The target is the bacterial bleomycin resistance protein.

Target sequence: MVDRHTFDGPVSGDKPTQLNQSGRNAAAGNGASPQGGFNALVPELDVSDIAASLRFWCDLLGFHIVYDRPAAGFAFLQREGAQVMLCQVNGEWVTGPLERPYGRGINFQIECSDVTVITEALNAAAWPLFRPVKESWYRIGEAESGAREFLVQDPDGYLVRFSQSIGTREVS

Starting minibinder sequence: SEEDASPTERYLRAIARAAARRARDASPEERREMIKKVSYYMVGTPDLDNPEVKRFVELLEEELAK

Predicted starting complex, target first:
């Protein structure tokens, strides 16, 4: 392919250019769209080893691949309303040296319907939590909103906070 | 020391600190199995030869000694 039109195009090496027109062609080839449409904000995470990240994010965190471009080291993931992209580090769009933990200064709050499903998978894998499950209540006007939350780092150190809403209660 | 630790060292220490909560009451066999599982998700193999896994184990032992 010559060069199919993509944001940066295939300027380096002899990578197959399908990712190129393919911005268009790969999407057409997959045909997949995330349930509920694409979010307005979808983070794309550089990862050191996408196979390891996919095992972690899919097997343990319960994400599924909506579509991927394996030759490009790319996958678009969804879990309920949460959407993230994973991209194998390849030197492109890197704004500085990448050293673990990746994502320093950021955490991803991800709503989920049941933290127990995720913590049971992590526990079975003996993967440690950054913070154990905790029930917290936050003031919102005259009431409190409750959440059951935990934090976990992925294999590159990205910090994820899963939050399950447990309703509201009257502050009295 | 922790003050001079590289970014990777700080990551491995964070994982080790979190793992110590589970490991404190674990038998030696349970601890070894925990480490193999963590290794599988950290670096893709339960084999403990990987340098990062070895460093994780050293940091875990430091945390358990506190």
């Amino acid at each position: 392919m010559v060069d199919r039109h993509t944001f940066d195009g295939p300027v380096s090496g002899d990578k197959p250019t399908q990712l190129n027109q393919s911005g268009r062609n790969a999407a057409a080839g997959n045909g997949a769209s995330p349930q509920g449409g694409f979010n307005a904000l979808v983070p794309e995470l550089d990862v050191s080893d996408i196979a390891a990240s996919l095992r972690f994010w899919c097997d343990l965190l319960g994400f599924h691949i909506v579509y991927d471009r394996p030759a490009a080291g790319f996958a678009f993931l969804q879990r309920e309303g949460a959407q993230v992209m994973l991209c194998q580090v390849n030197g492109e769009w890197v704004t500085g040296p990448l050293e673990r933990p990746y994502g320093r200064g950021i955490n991803f709050q991800i709503e989920c319907s049941d933290v127990t499903v995720i913590t049971e998978a992590l526990n079975a894998a003996a993967w440690p939590l950054f913070r154990p499950v905790k029930e917290s209540w936050y003031r919102i006007g005259e009431a409190e909103s409750g959440a059951r939350e935990f934090l976990v780092q992925d294999p590159d150190g990205y910090l994820v906070r899963f939050s399950q809403s447990i309703g509201t209660r009257e502050v009295s | 020391s922790e003050e001079d630790a590289s970014p990777t060292e700080r990551y491995l220490r964070a994982i080790a600190r979190a793992a110590a909560r589970r490991a404190r009451d674990a038998s030696p066999e349970e601890r070894r199995e925990m480490i193999k599982k963590v290794s599988y998700y950290m670096v893709g193999t339960p084999d403990l030869d990987n340098p990062e896994v070895k460093r994780f184990v050293e940091l875990l032992e430091e945390e358990l000694a506190k």

All structures and binding effects here are computed, and only experiments could confirm them.

Round 1 makes the replacements Arg21→Lys + Arg22→Trp in the binder's first helix. Arg21 hydrogen-bonds to the backbone of target Leu129, while Arg22 hydrogen-bonds to target Asn123 and rests against Ala126. In the prediction, the pair seems strongly unfavorable to binding. No reliable bound arrangement emerges, and neither replacement can be blamed alone. The starting sequence remains the working design.

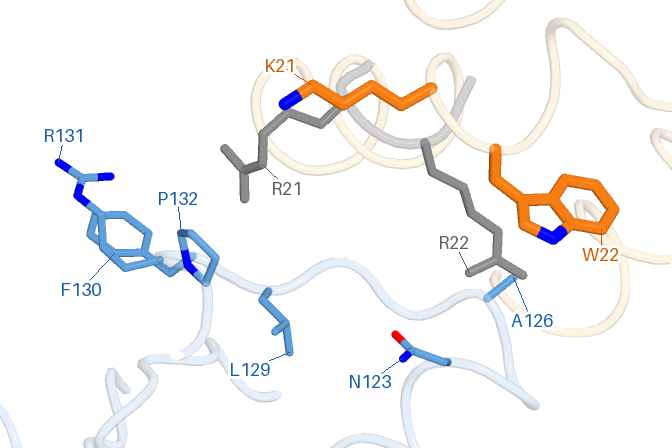
Arg21→Lys + Arg22→Trp near target Asn123, Ala126 and Leu129, with old side chains gray, new ones orange and target residues blue. Each close-up shows one of several predicted models, with close polar atoms joined by dashes; the text follows the consensus of the predictions, so the two can differ.

Round 2 tries Pro7→Asp + Val43→Phe. Pro7, in the first helix, lies against target Glu99; Val43, in the second, has no lasting target contact. This variant is predicted to perform far better than the working design, and both replacements are kept. Asp7 forms a salt bridge with target Arg104, and binder residues 6 to 8 gain hydrogen bonds to target Glu99, although binder Arg21 loses its bond. Phe43 only grazes target Asp49. A firmer hold on the loop may outweigh the repulsion between Asp7 and Glu99, but the credit belongs to the pair.

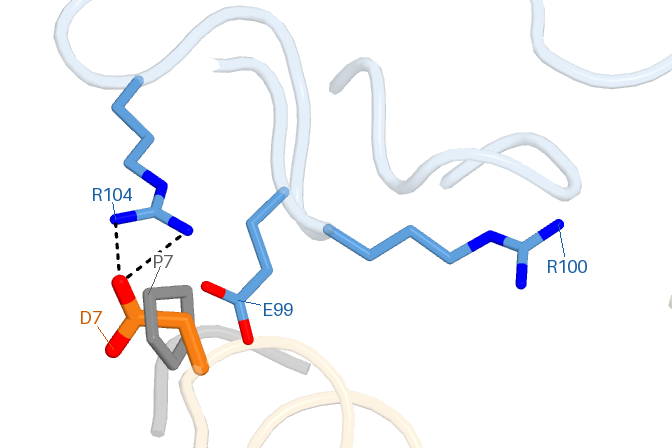
Pro7→Asp beside target Glu99, Arg100 and Arg104.

Round 3 tests Met34→Arg in the second helix, where methionine rests on target Ala126. Introducing it decreases the computed affinity, so methionine stays. Arginine still reaches Ala126, but binder Arg22 loses touch with that residue, as does binder Tyr41 with target Phe56. A small nonpolar surface probably suits an uncharged neighbor better.

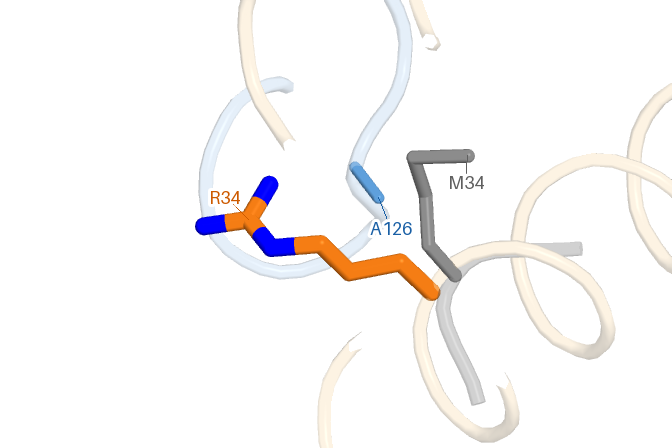
Met34→Arg beside target Ala126.

Round 4 makes Arg22→Leu, changing the residue that bonds to target Asn123 and leans on Ala126. With leucine in the sequence, affinity is expected to be much lower. Leu22 settles against target Pro128 instead, and binder Ser6 and Thr8 lose hydrogen bonds. Leucine's side chain cannot hydrogen-bond to Asn123, a likely cause of the drop.

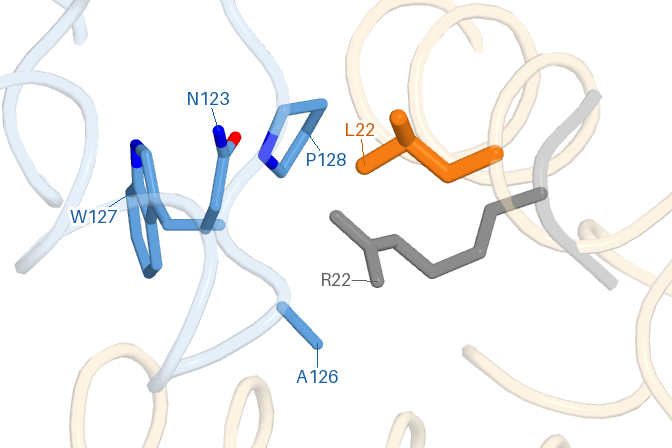
Arg22→Leu among target Asn123, Ala126, Trp127 and Pro128.

Round 5 tries Arg22→His at the same contact with target Asn123 and Ala126. The modelled binder now engages the target far less readily, and arginine is retained. His22 merely brushes target Asn123 and Pro128, while binder residues 6 to 8 lose their bonds to target Glu99. Polarity alone appears insufficient; arginine's reach, and perhaps its charge, may be needed.

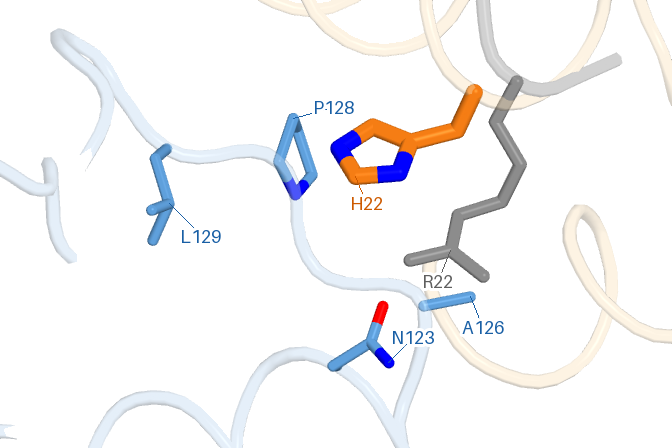
Arg22→His near target Asn123, Ala126 and Pro128.

Round 6 adds a hydroxyl through Phe43→Tyr, on a ring that only skims target Asp49. Placed in the working design, it is predicted to be unfavorable to binding and is dropped. Tyrosine makes the same faint contact, so the contacts do not explain the result.

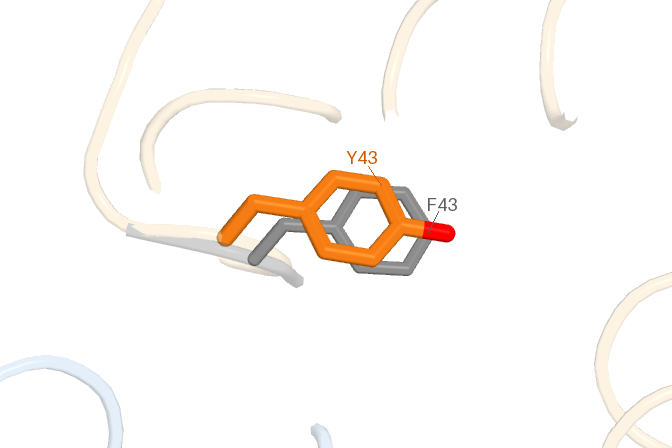
Phe43→Tyr, with no target residue near enough to be drawn.

Round 7 removes a hydroxyl through Tyr11→Phe. This first-helix tyrosine nestles among target Arg100, Pro101, Gln153, Asp156 and Gly157, and hydrogen-bonds to the backbone of Asp154 and Gly157. The variant is computed to perform better than the working design and takes its place. Phe11 keeps most of the packing and lies against target Pro155. The hydroxyl's bonds may not have repaid the cost of stripping water from it.

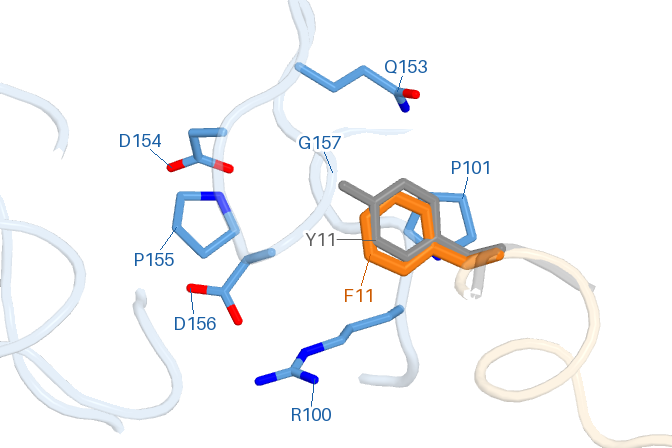
Tyr11→Phe among target Arg100, Pro101 and Gln153 through Gly157.

Round 8 tests Lys37→Asn in the second helix, where lysine bonds to the backbone of target Ala124 and lies along Ala125. Introducing asparagine lowers the predicted affinity, so lysine stays. Asn37 keeps the Ala125 contact but loses the hydrogen bond, plausibly because it is too short. Contacts gained elsewhere apparently do not compensate.

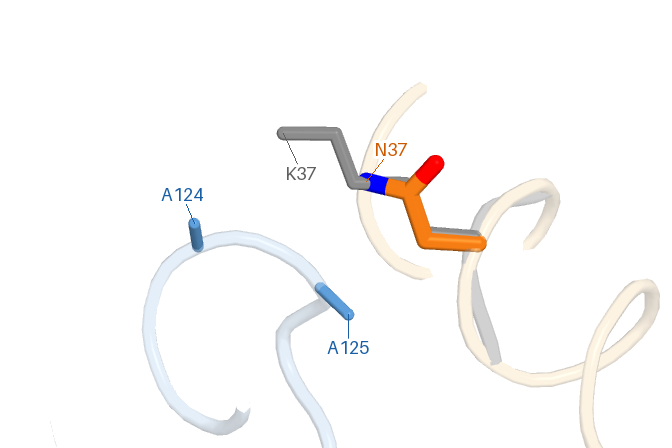
Lys37→Asn beside target Ala124 and Ala125.

Round 9 combines Asp7→Tyr + Arg22→Trp. Asp7 engages target Glu99 and Arg104, and Arg22 engages target Asn123 and Ala126. Once both replacements are in, expected affinity is far lower, and the pair is discarded. The binder cannot be placed on the target with any certainty. Bulky rings may disrupt both polar anchors, though their effects cannot be separated.

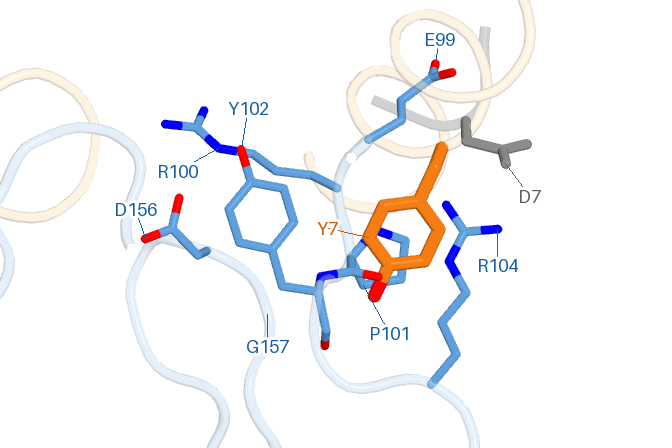
Asp7→Tyr, with the variant overlaid on the earlier design's pose, near target Glu99, Arg100 and Arg104.

Round 10 makes Phe11→Met, where the ring sits against target Arg100, Pro101 and Pro155 through Gly157. Carrying methionine, the binder is predicted to bind much less readily, so phenylalanine stays. There is no trustworthy pose to inspect, but a flexible chain may fill the space between these loops less well than a flat ring.

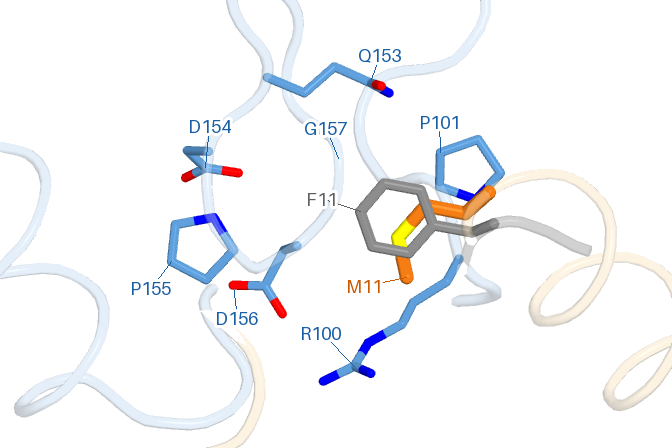
Phe11→Met with target Arg100, Pro101 and Gln153 through Gly157.

Round 11 tries Thr8→Arg in the first helix. Threonine's backbone hydrogen-bonds to target Glu99 and Arg100, and it also rests against Arg100. In the model, this replacement seems highly unfavorable to binding and is set aside. Arg8 still touches Arg100, but its backbone bonds vanish, as does that of binder Asp7. A long, positive side chain may fit poorly so close to this loop.

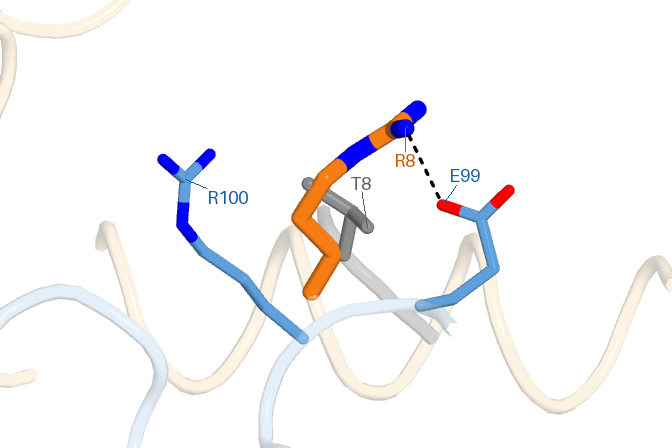
Thr8→Arg beside target Glu99 and Arg100.

Round 12 tests Ile15→Thr, at a first-helix position in light contact with target Pro128 and Gln153. The variant is predicted to perform far worse than the working design, which keeps isoleucine. Thr15 presses on Pro128, but the binder shifts and its Asp7 loses hold of target Glu99. A nonpolar side chain here may help seat the helix despite touching little.

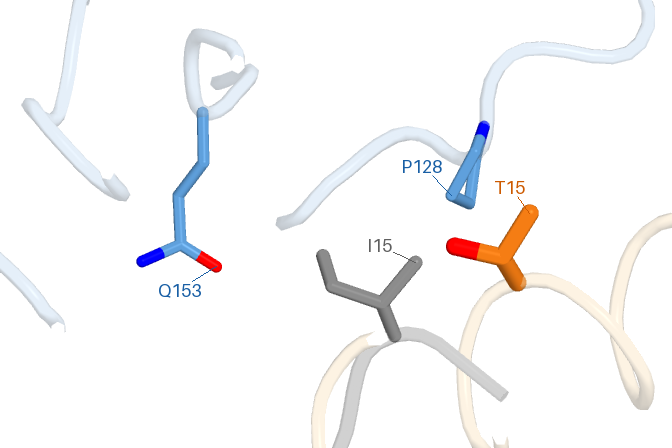
Ile15→Thr near target Pro128 and Gln153.

Round 13 makes Ala19→Phe one turn farther along, where alanine just reaches target Pro128. Introducing the ring increases the computed affinity, and it is carried forward. Phe19 lies against Pro128, binder Val38 gains a backbone bond with target Ala125, and binder Tyr41 meets target Asp59. Some contacts lapse, including the bond from binder Lys37 to target Ala124. Aromatic rings pair well with proline, which probably contributes to the gain.

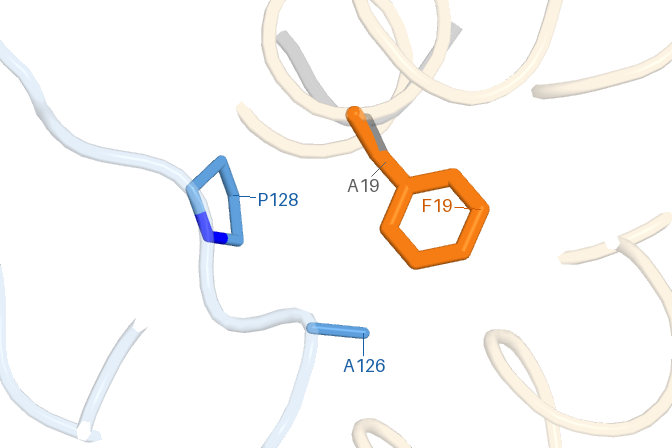
Ala19→Phe beside target Ala126 and Pro128.

Round 14 combines Asp7→Ser + Ile15→Val. Asp7 bonds to target Glu99 and Arg104, while Ile15 grazes target Pro128 and Gln153. With both in the sequence, predicted affinity is about the same, and the working design stands. Ser7 gives up the salt bridge but bonds to the backbone of target Arg100 and avoids the like charge of Glu99. Val15 still skims Pro128. Gains and losses may cancel, within or between the replacements.

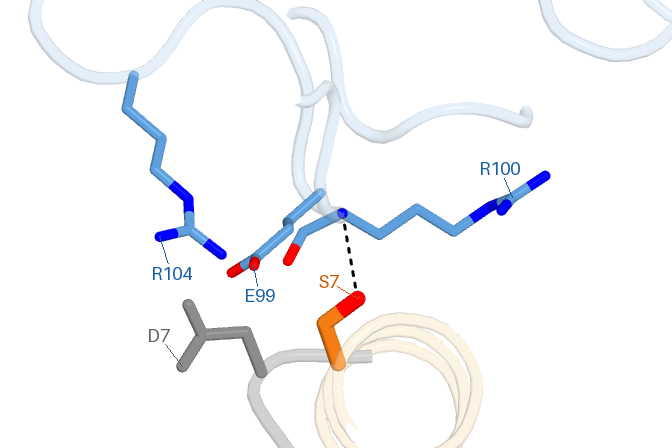
Asp7→Ser beside target Glu99, Arg100 and Arg104.

Round 15 tries Phe11→Leu, where the ring now contacts target Arg100, Pro101, Asp156 and Gly157. So altered, the binder is expected to bind less readily, and phenylalanine remains. Leu11 misses Pro101, and binder Asp7 and Thr8 lose their backbone bonds to target Glu99. Together with methionine's result, this suggests that the site prefers an aromatic shape over hydrophobicity alone.

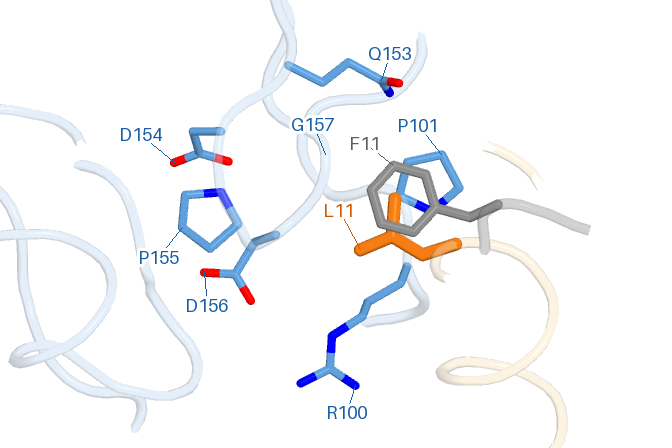
Phe11→Leu among target Arg100, Pro101, Asp156 and Gly157.

Round 16 tests Thr8→Ile, at the residue whose backbone bonds to target Glu99 and Arg100. Placed in the working design, it appears unfavorable to predicted binding and is not kept. Ile8 loses those bonds and only brushes Arg100, while binder Asp7 rearranges its contacts. As with arginine, a larger side chain may keep the two backbones from meeting.

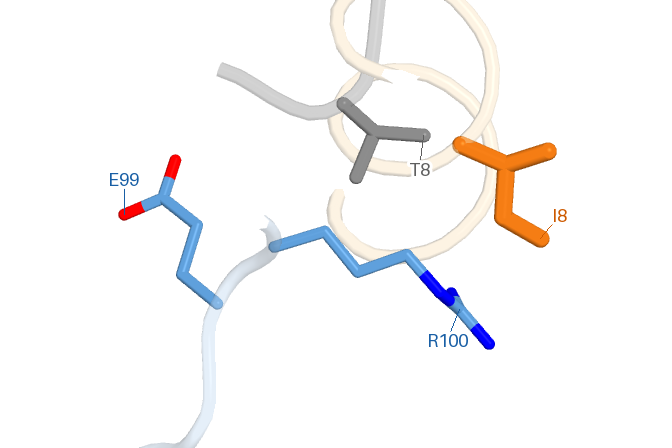
Thr8→Ile beside target Glu99 and Arg100.

The best design overall carries Pro7→Asp + Tyr11→Phe + Ala19→Phe + Val43→Phe. It is predicted to bind far better than the starting design, and its interface is modelled with confidence.

Final sequence: SEEDASDTERFLRAIARAFARRARDASPEERREMIKKVSYYMFGTPDLDNPEVKRFVELLEEELAK

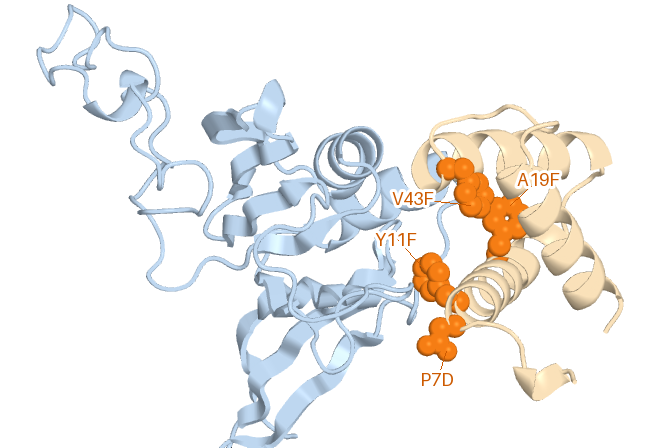
The whole final complex, with the target pale blue, the binder pale orange and the side chains that differ from the start as orange spheres.

The predictions favor a first helix with polar anchors near both ends and nonpolar packing between them. At one end, binder Asp7 and a compact Thr8 hold the target's Glu99 to Arg104 loop, with serine tolerated at 7 alongside valine at 15. At the other, binder Arg22 reaches target Asn123. Between them, the favored residues are phenylalanine at 11 against the target's Pro101 and Asp156 loops, a nonpolar side chain at 15, and phenylalanine at 19 on target Pro128.

In the second helix, Met34 and Lys37 are preferred to the alternatives tried, and Phe43 to tyrosine. Binder Val38, Tyr41 and Met42 cover target Trp127, and binder Tyr40 meets target Arg55, though these positions were never varied. The predictions argue against replacing Arg22, enlarging Thr8, putting threonine at 15, or giving up the aromatic ring at 11.